# Designing an antibody against an anti-sigma factor antagonist

The target is a bacterial anti-sigma factor antagonist: MAVFQYSSTKHGGVTVIHIGGSLDAETSPKFDSKIKGEIDKGARKIVCNMAHLDYIASAGLGVLIAANDILSKQGGEIRLSAMNEKIKKIFKLLGFIRLFKLFESDQKAIDSFKGL

The starting antibody Fv, numbered sequentially along each chain: VH: QVQLTESGPGLVAPSQSLSITCTVSGFSHTFLFIHWVRQPPGKGLEWLVVILSKDVALYNSALKSRLSISKDNSKSQVFLKMNSLQTDDTAMYYCARMYFGDYWGQGTTLTVSS VL: DIELTQSPATLSVTPGDSVSLSCRASQSVRKELHWYQQKSHESPRLLIKYTNRLESGIPSRFSGSGSGTDFTLSINSVETEDFGMYFCQQDLFIGNTFGGGTKLEIK

Co-folded model of the target and the binder:
Amino acid sequence: MAVFQYSSTKHGGVTVIHIGGSLDAETSPKFDSKIKGEIDKGARKIVCNMAHLDYIASAGLGVLIAANDILSKQGGEIRLSAMNEKIKKIFKLLGFIRLFKLFESDQKAIDSFKGL
Amino acid sequence: QVQLTESGPGLVAPSQSLSITCTVSGFSHTFLFIHWVRQPPGKGLEWLVVILSKDVALYNSALKSRLSISKDNSKSQVFLKMNSLQTDDTAMYYCARMYFGDYWGQGTTLTVSS
Amino acid sequence: DIELTQSPATLSVTPGDSVSLSCRASQSVRKELHWYQQKSHESPRLLIKYTNRLESGIPSRFSGSGSGTDFTLSINSVETEDFGMYFCQQDLFIGNTFGGGTKLEIK
Repeated sequence: MAVFQYSSTKHGGVTVIHIGGSLDAETSPKFDSKIKGEIDKGARKIVCNMAHLDYIASAGLGVLIAANDILSKQGGEIRLSAMNEKIKKIFKLLGFIRLFKLFESDQKAIDSFKGL
Repeated sequence: QVQLTESGPGLVAPSQSLSITCTVSGFSHTFLFIHWVRQPPGKGLEWLVVILSKDVALYNSALKSRLSISKDNSKSQVFLKMNSLQTDDTAMYYCARMYFGDYWGQGTTLTVSS
Repeated sequence: DIELTQSPATLSVTPGDSVSLSCRASQSVRKELHWYQQKSHESPRLLIKYTNRLESGIPSRFSGSGSGTDFTLSINSVETEDFGMYFCQQDLFIGNTFGGGTKLEIK
């Protein structure tokens, strides 16, 4: 059984999500439900920390893209933090680096929403 | 109820350009992950392109120089353009939404002939 | 690019037979391999997603197995409505490839 970890906290007006493990066909429905739940509860500015994410496939990428599209219509956005080199290589290879703003840390990503 | 409907010119002369439209109904959000797939008569399916966002698409590498995709959210439409048509571009052209469901249009036939 | 090779190209069977269709990928697609059915003059229809997950409304006589580079679609006791084309498809990183197809036809 594939392993996926999810937690969220709030830092002022920013929702910080930590994801870990693998995002594939078996685990991505849980991620989809969780992140859409955050949006339904009013989250608009989301930081997604990827430090402990070991693998992401099309199902997981799709959840991020779809959620970000929903947020963009509501004046919000997903920004990514702490992407490890393996995941960053996948994003660069596929040209997905342009879809999201990337930050070295949660705090830098949180700070990036100041001024919105 | 999500529905996809293709519309296009039907018959086009060689060297001309194709513009076909996918109209999406029954979907309340943006229509990310709209794909175009074609099928020459009696042949298999060939994936062409997917639109991921207004600024990002992934193209079949063999056809990338001739293809472009765009969308108009206010009209719920996705547009496929293909330049420099040849007779072997004759095919059924489908739009589809894969990934979050399995939705295919009925297809629109393009014939490239004098 | 990832290539998908389907075999056999044609499978001639009598209703009631059980069959297996093969799809081989040029490199690992993990479990991101899907199966479509296409009947004459119809749009493709998803049967199985992610190797072995049966799509809603698809009869249980269809099943899928495999991982990495070797995948199989199985049909227990073929019915007359099952004749047509079968395509495998991968979408490992959203970009797509279809196999060349297997035609399932009546003997």

All structures and outcomes here are computed, with no affinity measurements behind them.

## Candidate 1

Heavy-chain Val56 in CDR-H2 touches target Leu99, and light-chain Ile94 in CDR-L3 touches target Ser58 and Phe96. What follows from heavy-chain p.Val56Phe / light-chain p.Ile94Phe?

The result is a predicted gain, and this candidate becomes the parent. Phe56 spreads across target Gly95, Phe96, Arg98 and Leu99, while Phe94 adds target Leu61, Ile65 and a backbone hydrogen bond to Ser58. The rings probably cover more nonpolar surface, though their shares cannot be separated.

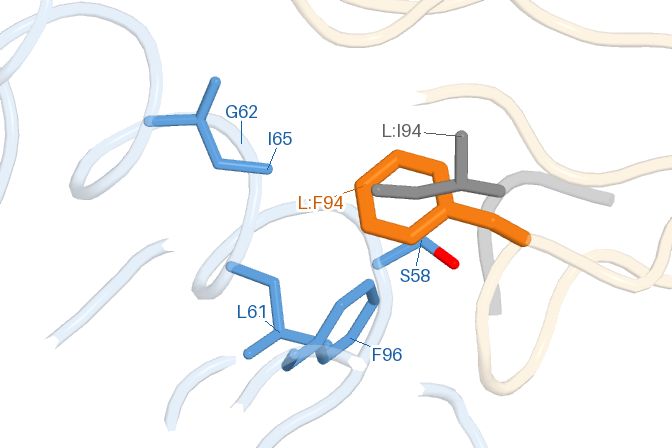
Light-chain p.Ile94Phe near target Ser58, Leu61, Ile65 and Phe96, with the old side chain gray, the new orange and the target blue. The close-ups each come from a single predicted structure, whose polar contacts are dashed; the text goes by what most predictions agree on, which may be fewer bonds.

## Candidate 2

In CDR-H3, heavy-chain Tyr99 meets target Ser58 and Phe100 meets target Gly62; light-chain Phe93 contacts target Ala57, Ser58, Ile90 and Leu94. How does heavy-chain p.Tyr99Phe / p.Phe100Tyr / light-chain p.Phe93Leu fare?

It comes out ahead in the prediction and is carried forward. Phe99 takes over target Gly62, and light-chain Leu93 keeps the old contacts except Ala57. Tyr100 touches target Ala66 and hydrogen-bonds to Asp32 and Lys36, so its hydroxyl plausibly contributes.

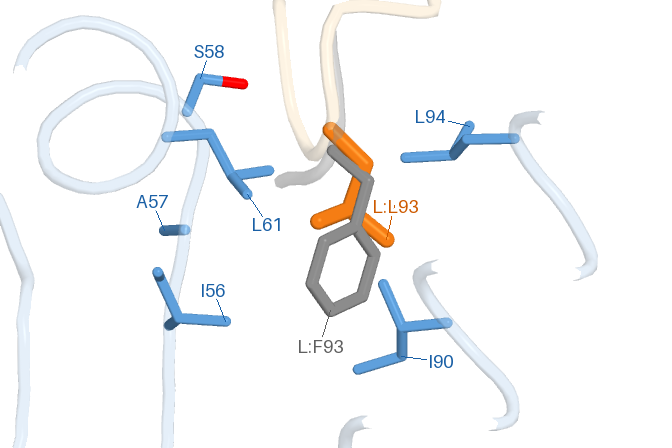
Light-chain p.Phe93Leu near target Ala57, Ser58, Ile90 and Leu94.

## Candidate 3

Heavy-chain Phe33 in CDR-H1 rests against target Gly62 and Ile65, and light-chain Phe94 against target Ser58, Leu61, Ile65 and Phe96. What does heavy-chain p.Phe33Leu / light-chain p.Phe94Leu do?

It is predicted to bind much worse. The antibody repositions, with Leu33 only grazing target Ile65 and the other leucine losing Leu61 and Ile65. New salt bridges elsewhere do not compensate, suggesting that this helical surface needs ring-sized side chains.

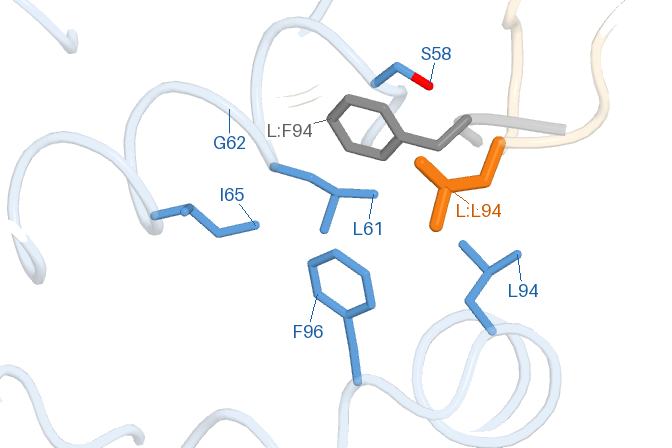
Light-chain p.Phe94Leu near target Ser58, Leu61, Ile65, Leu94 and Phe96.

## Candidate 4

Light-chain Gly95 in CDR-L3 has no lasting contact with the target. How does light-chain p.Gly95Leu compare with the parent?

The edit is computed to be favorable and is kept. Leu95 just brushes target Leu94, while heavy-chain Phe33 gains target Ala66, heavy-chain Phe99 gains target Ala59, and some other contacts lapse. Replacing a flexible glycine may help settle the loop.

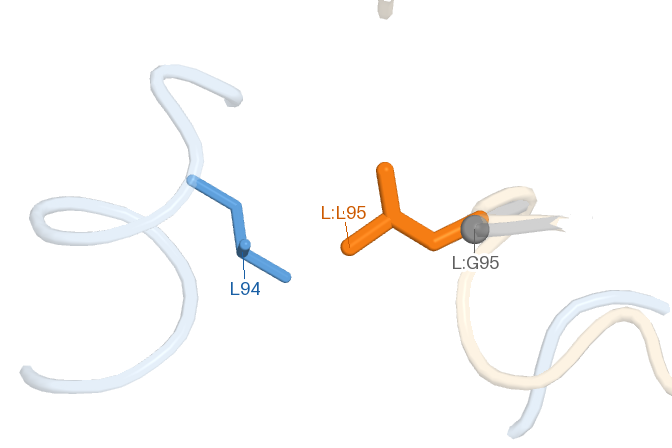
Light-chain p.Gly95Leu beside target Leu94.

## Candidate 5

Heavy-chain Phe33 covers target Gly62, Ile65 and Ala66; heavy-chain Asp55 makes a backbone hydrogen bond to target Arg98; heavy-chain Leu58 touches target Phe96. What comes of heavy-chain p.Phe33Gln / p.Asp55Glu / p.Leu58Val?

A large predicted loss follows. The binding orientation changes, Gln33 only skims target Ala59 and Gly62, and Glu55 and Val58 disengage. Lost nonpolar packing is a likely cause, though no edit is isolated.

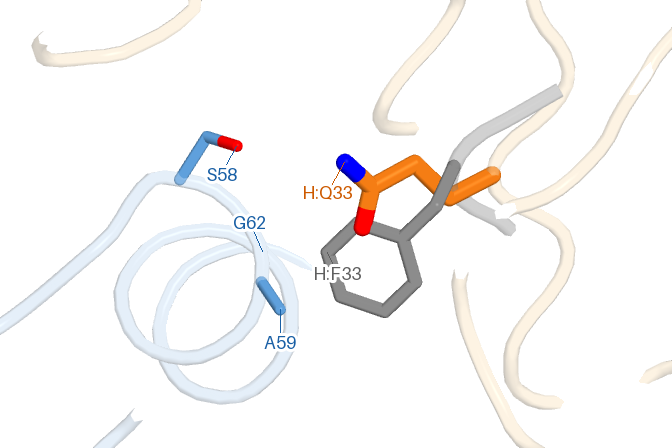
Heavy-chain p.Phe33Gln near target Ser58, Ala59 and Gly62, with the old binder overlaid on the new pose.

## Candidate 6

Light-chain Arg30 in CDR-L1 lies against target Tyr55. What is the effect of light-chain p.Arg30His?

The prediction is essentially unchanged, so the parent stays. His30 lies against the same tyrosine, suggesting that this contact does not require arginine's length or charge.

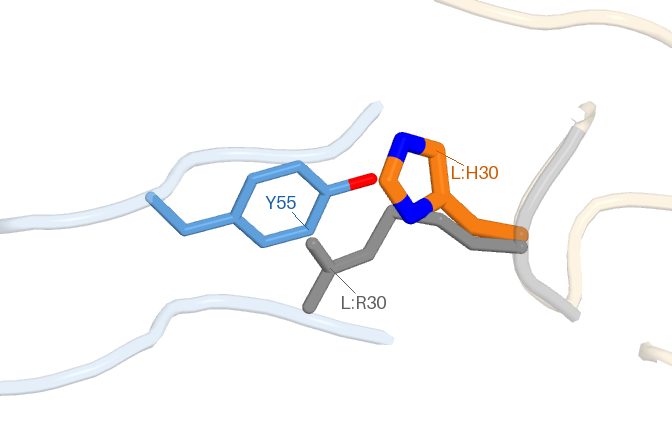
Light-chain p.Arg30His beside target Tyr55.

## Candidate 7

Heavy-chain Leu52 in CDR-H2 contacts target Ile65. Where does heavy-chain p.Leu52Val leave the design?

It comes out far behind in the prediction. Val52 still reaches target Ile65, but heavy-chain Phe33 loses target Ala66 and heavy-chain Tyr100 loses target Asp32. The shorter, beta-branched side chain may disturb how neighboring loops sit, although the contacts only partly explain so large a drop.

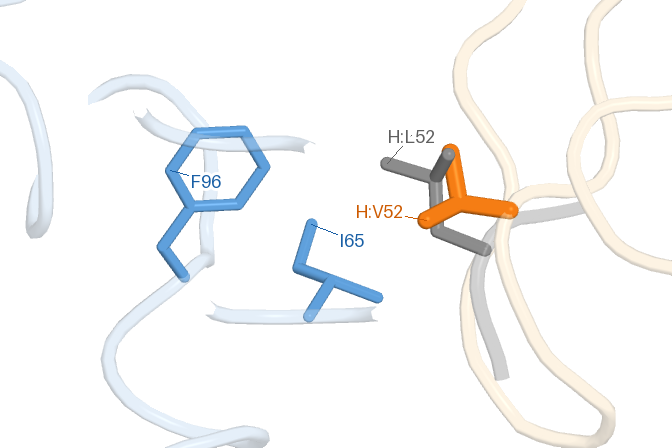
Heavy-chain p.Leu52Val near target Ile65 and Phe96.

## Candidate 8

Heavy-chain Phe56 spans target Gly95, Phe96, Arg98 and Leu99, and heavy-chain Leu58 also meets Phe96. Light-chain Phe94 now contacts target Ser58, Leu61 and Gly62. How does heavy-chain p.Phe56Ala / p.Leu58Arg / light-chain p.Phe94Gln perform?

The combination is computed to be strongly unfavorable. The antibody sits differently, Ala56 and Arg58 make only glancing contacts, and Gln94 touches target Phe96 instead of the old partners. Small or polar side chains probably cover this hydrophobic patch poorly.

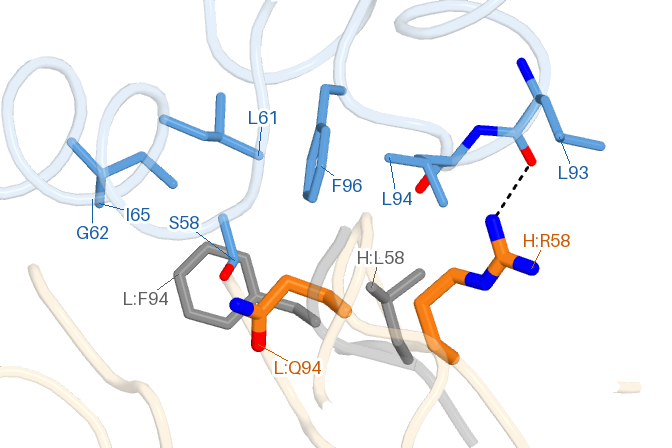
Light-chain p.Phe94Gln / heavy-chain p.Leu58Arg near target Ser58, Leu61, Leu93, Leu94 and Phe96.

## Candidate 9

The parent's heavy-chain Phe56 lies across target Gly95, Phe96, Arg98 and Leu99. What happens with heavy-chain p.Phe56Trp?

This candidate is predicted to bind worse. Trp56 hydrogen-bonds to the backbone of target Leu94 but gives up target Phe96, which heavy-chain Leu52 picks up. The bulkier ring seems to fit less well, despite the added bond.

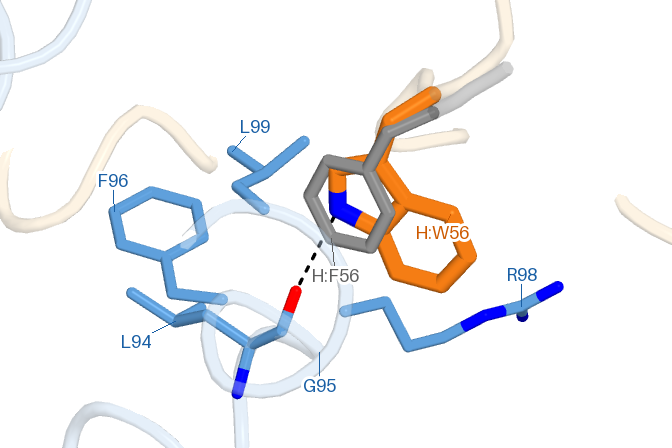
Heavy-chain p.Phe56Trp near target Leu94, Gly95, Phe96, Arg98 and Leu99.

## Candidate 10

Heavy-chain His29 in CDR-H1 grazes target Lys73, and light-chain Arg30 leans on target Tyr55. What results from heavy-chain p.His29Arg / light-chain p.Arg30His?

The prediction is about level, and the parent is retained. Arg29 holds no contact, while His30 again keeps target Tyr55. The original histidine's faint touch probably contributes little.

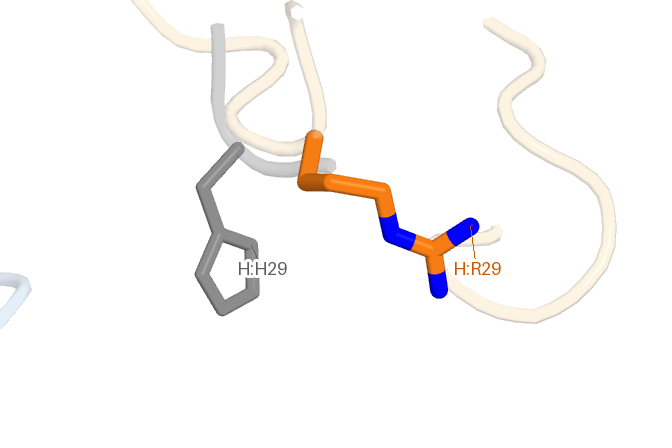
Heavy-chain p.His29Arg, with the old binder overlaid on the new pose and no target residue close enough to draw.

## Candidate 11

Heavy-chain Phe31 in CDR-H1 makes no consistent contact with the target. How does heavy-chain p.Phe31Leu turn out?

It brings a predicted gain and becomes the parent. Leu31 also stays clear of the target, so the contacts do not explain the result. An effect on loop shape is possible.

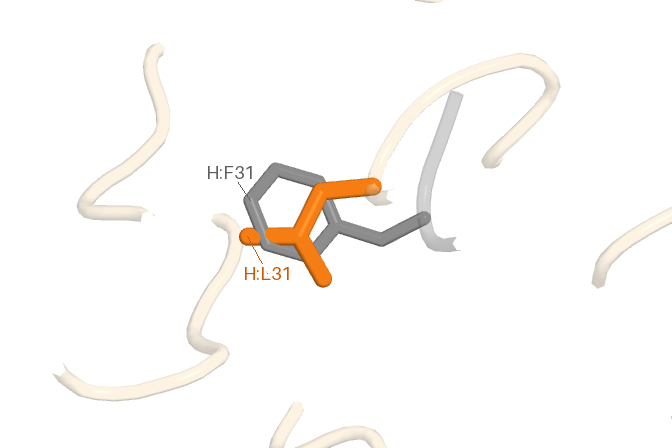
Heavy-chain p.Phe31Leu, with no target residue close enough to draw.

## Candidate 12

Heavy-chain Phe99 sits over target Ala59 and Gly62. What does the prediction make of heavy-chain p.Phe99Met?

The two designs are roughly tied, so Phe99 remains. Met99 covers the same small residues, suggesting that a flexible hydrophobic side chain can serve here as well as a ring.

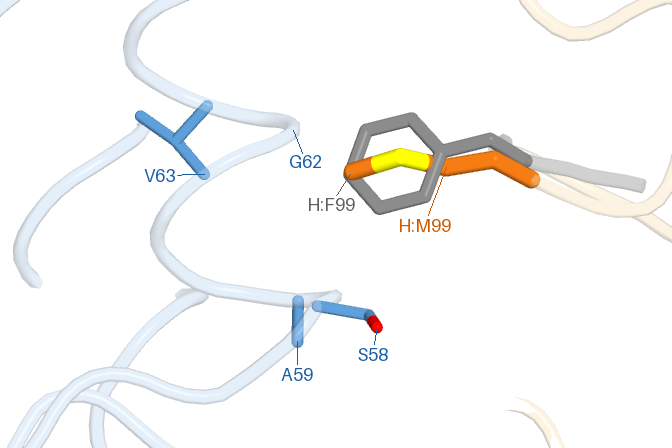
Heavy-chain p.Phe99Met near target Ser58, Ala59, Gly62 and Val63.

## Candidate 13

Heavy-chain Tyr100 hydrogen-bonds to target Asp32 and Lys36 and touches Ala66. Light-chain Arg53 meets target Ala25, and light-chain Phe94 meets target Ser58, Leu61 and Gly62. How does heavy-chain p.Tyr100Lys / light-chain p.Arg53Tyr / p.Phe94Thr compare?

It comes out behind in the prediction. Lys100 forms a salt bridge with target Asp32 but sits near the like-charged Lys36. Tyr53 hydrogen-bonds to target Glu26, while Thr94 retains only faint contacts. Repulsion and lost packing may outweigh the new polar links.

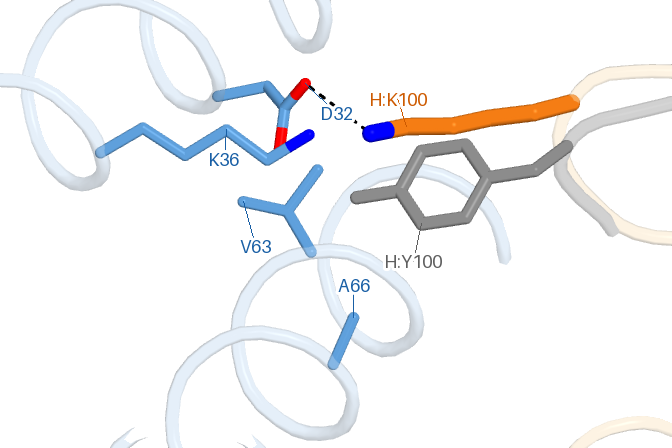
Heavy-chain p.Tyr100Lys near target Asp32, Lys36 and Ala66.

## Candidate 14

Heavy-chain Phe56 covers target Gly95, Phe96, Arg98 and Leu99, while light-chain Arg53 in CDR-L2 touches target Ala25. What follows from heavy-chain p.Phe56Ile / light-chain p.Arg53Ile?

The pair is computed to be unfavorable. Ile56 no longer reaches target Leu99, and Ile53 falls out of contact. Both replacements are hydrophobic but shorter, so lost reach at either site could be responsible.

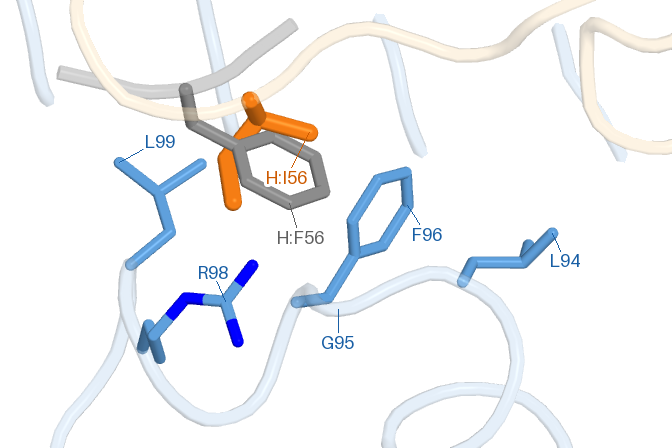
Heavy-chain p.Phe56Ile near target Gly95, Phe96, Arg98 and Leu99.

## Candidate 15

Heavy-chain His29 brushes target Lys73, heavy-chain Phe56 lies on the patch around target Phe96, and light-chain Arg30 meets target Tyr55. How does heavy-chain p.His29Asp / p.Phe56Lys / light-chain p.Arg30Tyr fare?

The outcome is a predicted loss. Asp29 and Tyr30 preserve the old contacts, but Lys56 keeps only target Leu99. That makes the lysine the likeliest cause, as it replaces a broad ring with a positive charge near target Arg98.

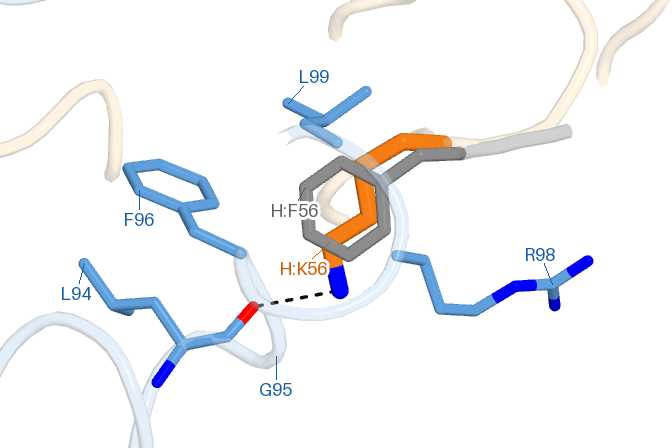
Heavy-chain p.Phe56Lys near target Gly95, Phe96, Arg98 and Leu99.

## Candidate 16

Heavy-chain Ser53 skims target Leu99, light-chain Tyr50 touches target Ala25, and light-chain Leu95 rests against target Leu94. What does heavy-chain p.Ser53Pro / light-chain p.Tyr50Phe / p.Leu95Asn do?

It is predicted to bind far worse. Phe50 adds target Ala59, but Pro53 makes only light contacts and Asn95 none. Heavy-chain Leu32, Phe33 and Leu52 each lose a partner. Proline may distort CDR-H2, and asparagine may undo the leucine's benefit.

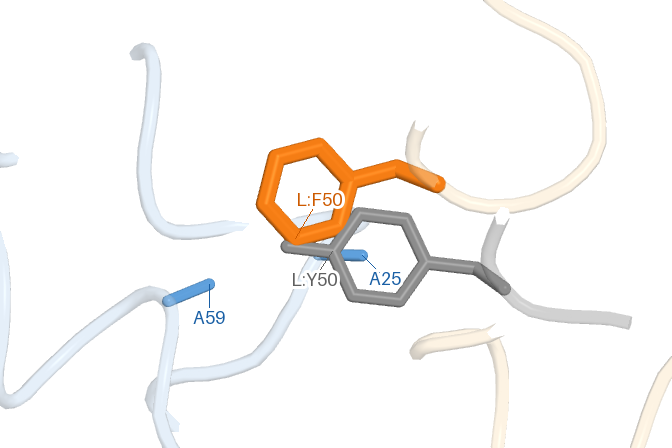
Light-chain p.Tyr50Phe near target Ala25 and Ala59.

## Candidate 17

Heavy-chain Leu32 touches target Asp69, heavy-chain Phe33 covers target Gly62, Ile65 and Ala66, and heavy-chain Ser53 grazes target Leu99. What comes of heavy-chain p.Leu32Tyr / p.Phe33Arg / p.Ser53Asp?

The predicted loss is large. Tyr32 disengages, Arg33 keeps only target Gly62, and Asp53 meets target Ile65 close to the like-charged Asp69. Heavy-chain Tyr100 also loses target Asp32. Burying charges against a largely nonpolar helix face is probably costly.

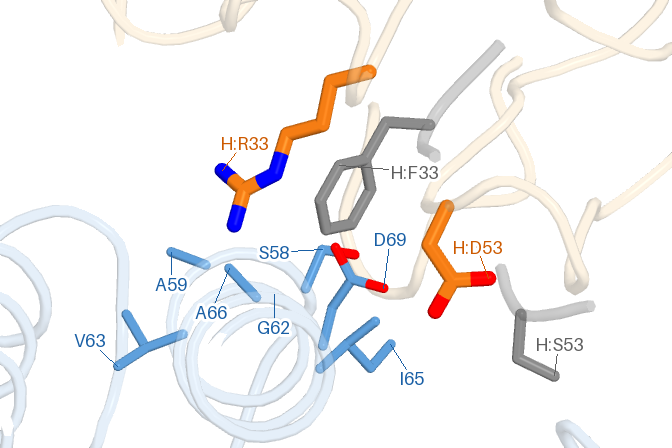
Heavy-chain p.Phe33Arg / p.Ser53Asp near target Gly62, Ile65, Ala66 and Asp69.

## What this target wants

Candidate 11 is the best overall, far ahead of the start in the prediction and with a confidently modelled interface. It carries heavy-chain p.Phe31Leu / p.Val56Phe / p.Tyr99Phe / p.Phe100Tyr and light-chain p.Phe93Leu / p.Ile94Phe / p.Gly95Leu.

Its sequence: VH: QVQLTESGPGLVAPSQSLSITCTVSGFSHTLLFIHWVRQPPGKGLEWLVVILSKDFALYNSALKSRLSISKDNSKSQVFLKMNSLQTDDTAMYYCARMFYGDYWGQGTTLTVSS VL: DIELTQSPATLSVTPGDSVSLSCRASQSVRKELHWYQQKSHESPRLLIKYTNRLESGIPSRFSGSGSGTDFTLSINSVETEDFGMYFCQQDLLFLNTFGGGTKLEIK

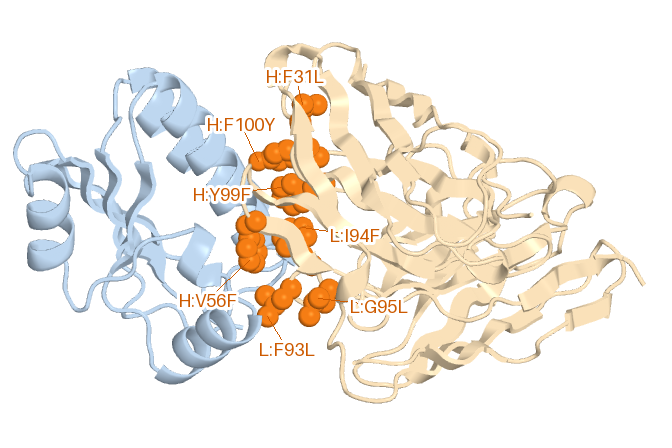
The final complex, with the target pale blue, the binder pale orange and side chains differing from the start as orange spheres.

The predictions favor close hydrophobic coverage of the target's helix from Ser58 to Ala66 and its patch from Leu94 to Leu99. Phenylalanine suits heavy-chain 33 and 56 and light-chain 94, while heavy-chain 99 accepts phenylalanine or methionine. Leucine is preferred at heavy-chain 52 and light-chain 95 and, for unclear reasons, at heavy-chain 31.

The favored polar contacts run from the CDR-L3 backbone to target Ser58, and from a neutral tyrosine at heavy-chain 100 to the oppositely charged target Asp32 and Lys36. Heavy-chain 29 and light-chain 30 appear more tolerant.

The predictions argue against tryptophan at heavy-chain 56 and valine at heavy-chain 52. On evidence from combined edits, they also discourage shrinking the central rings, making them polar, or placing like charges beside target Lys36 or Asp69.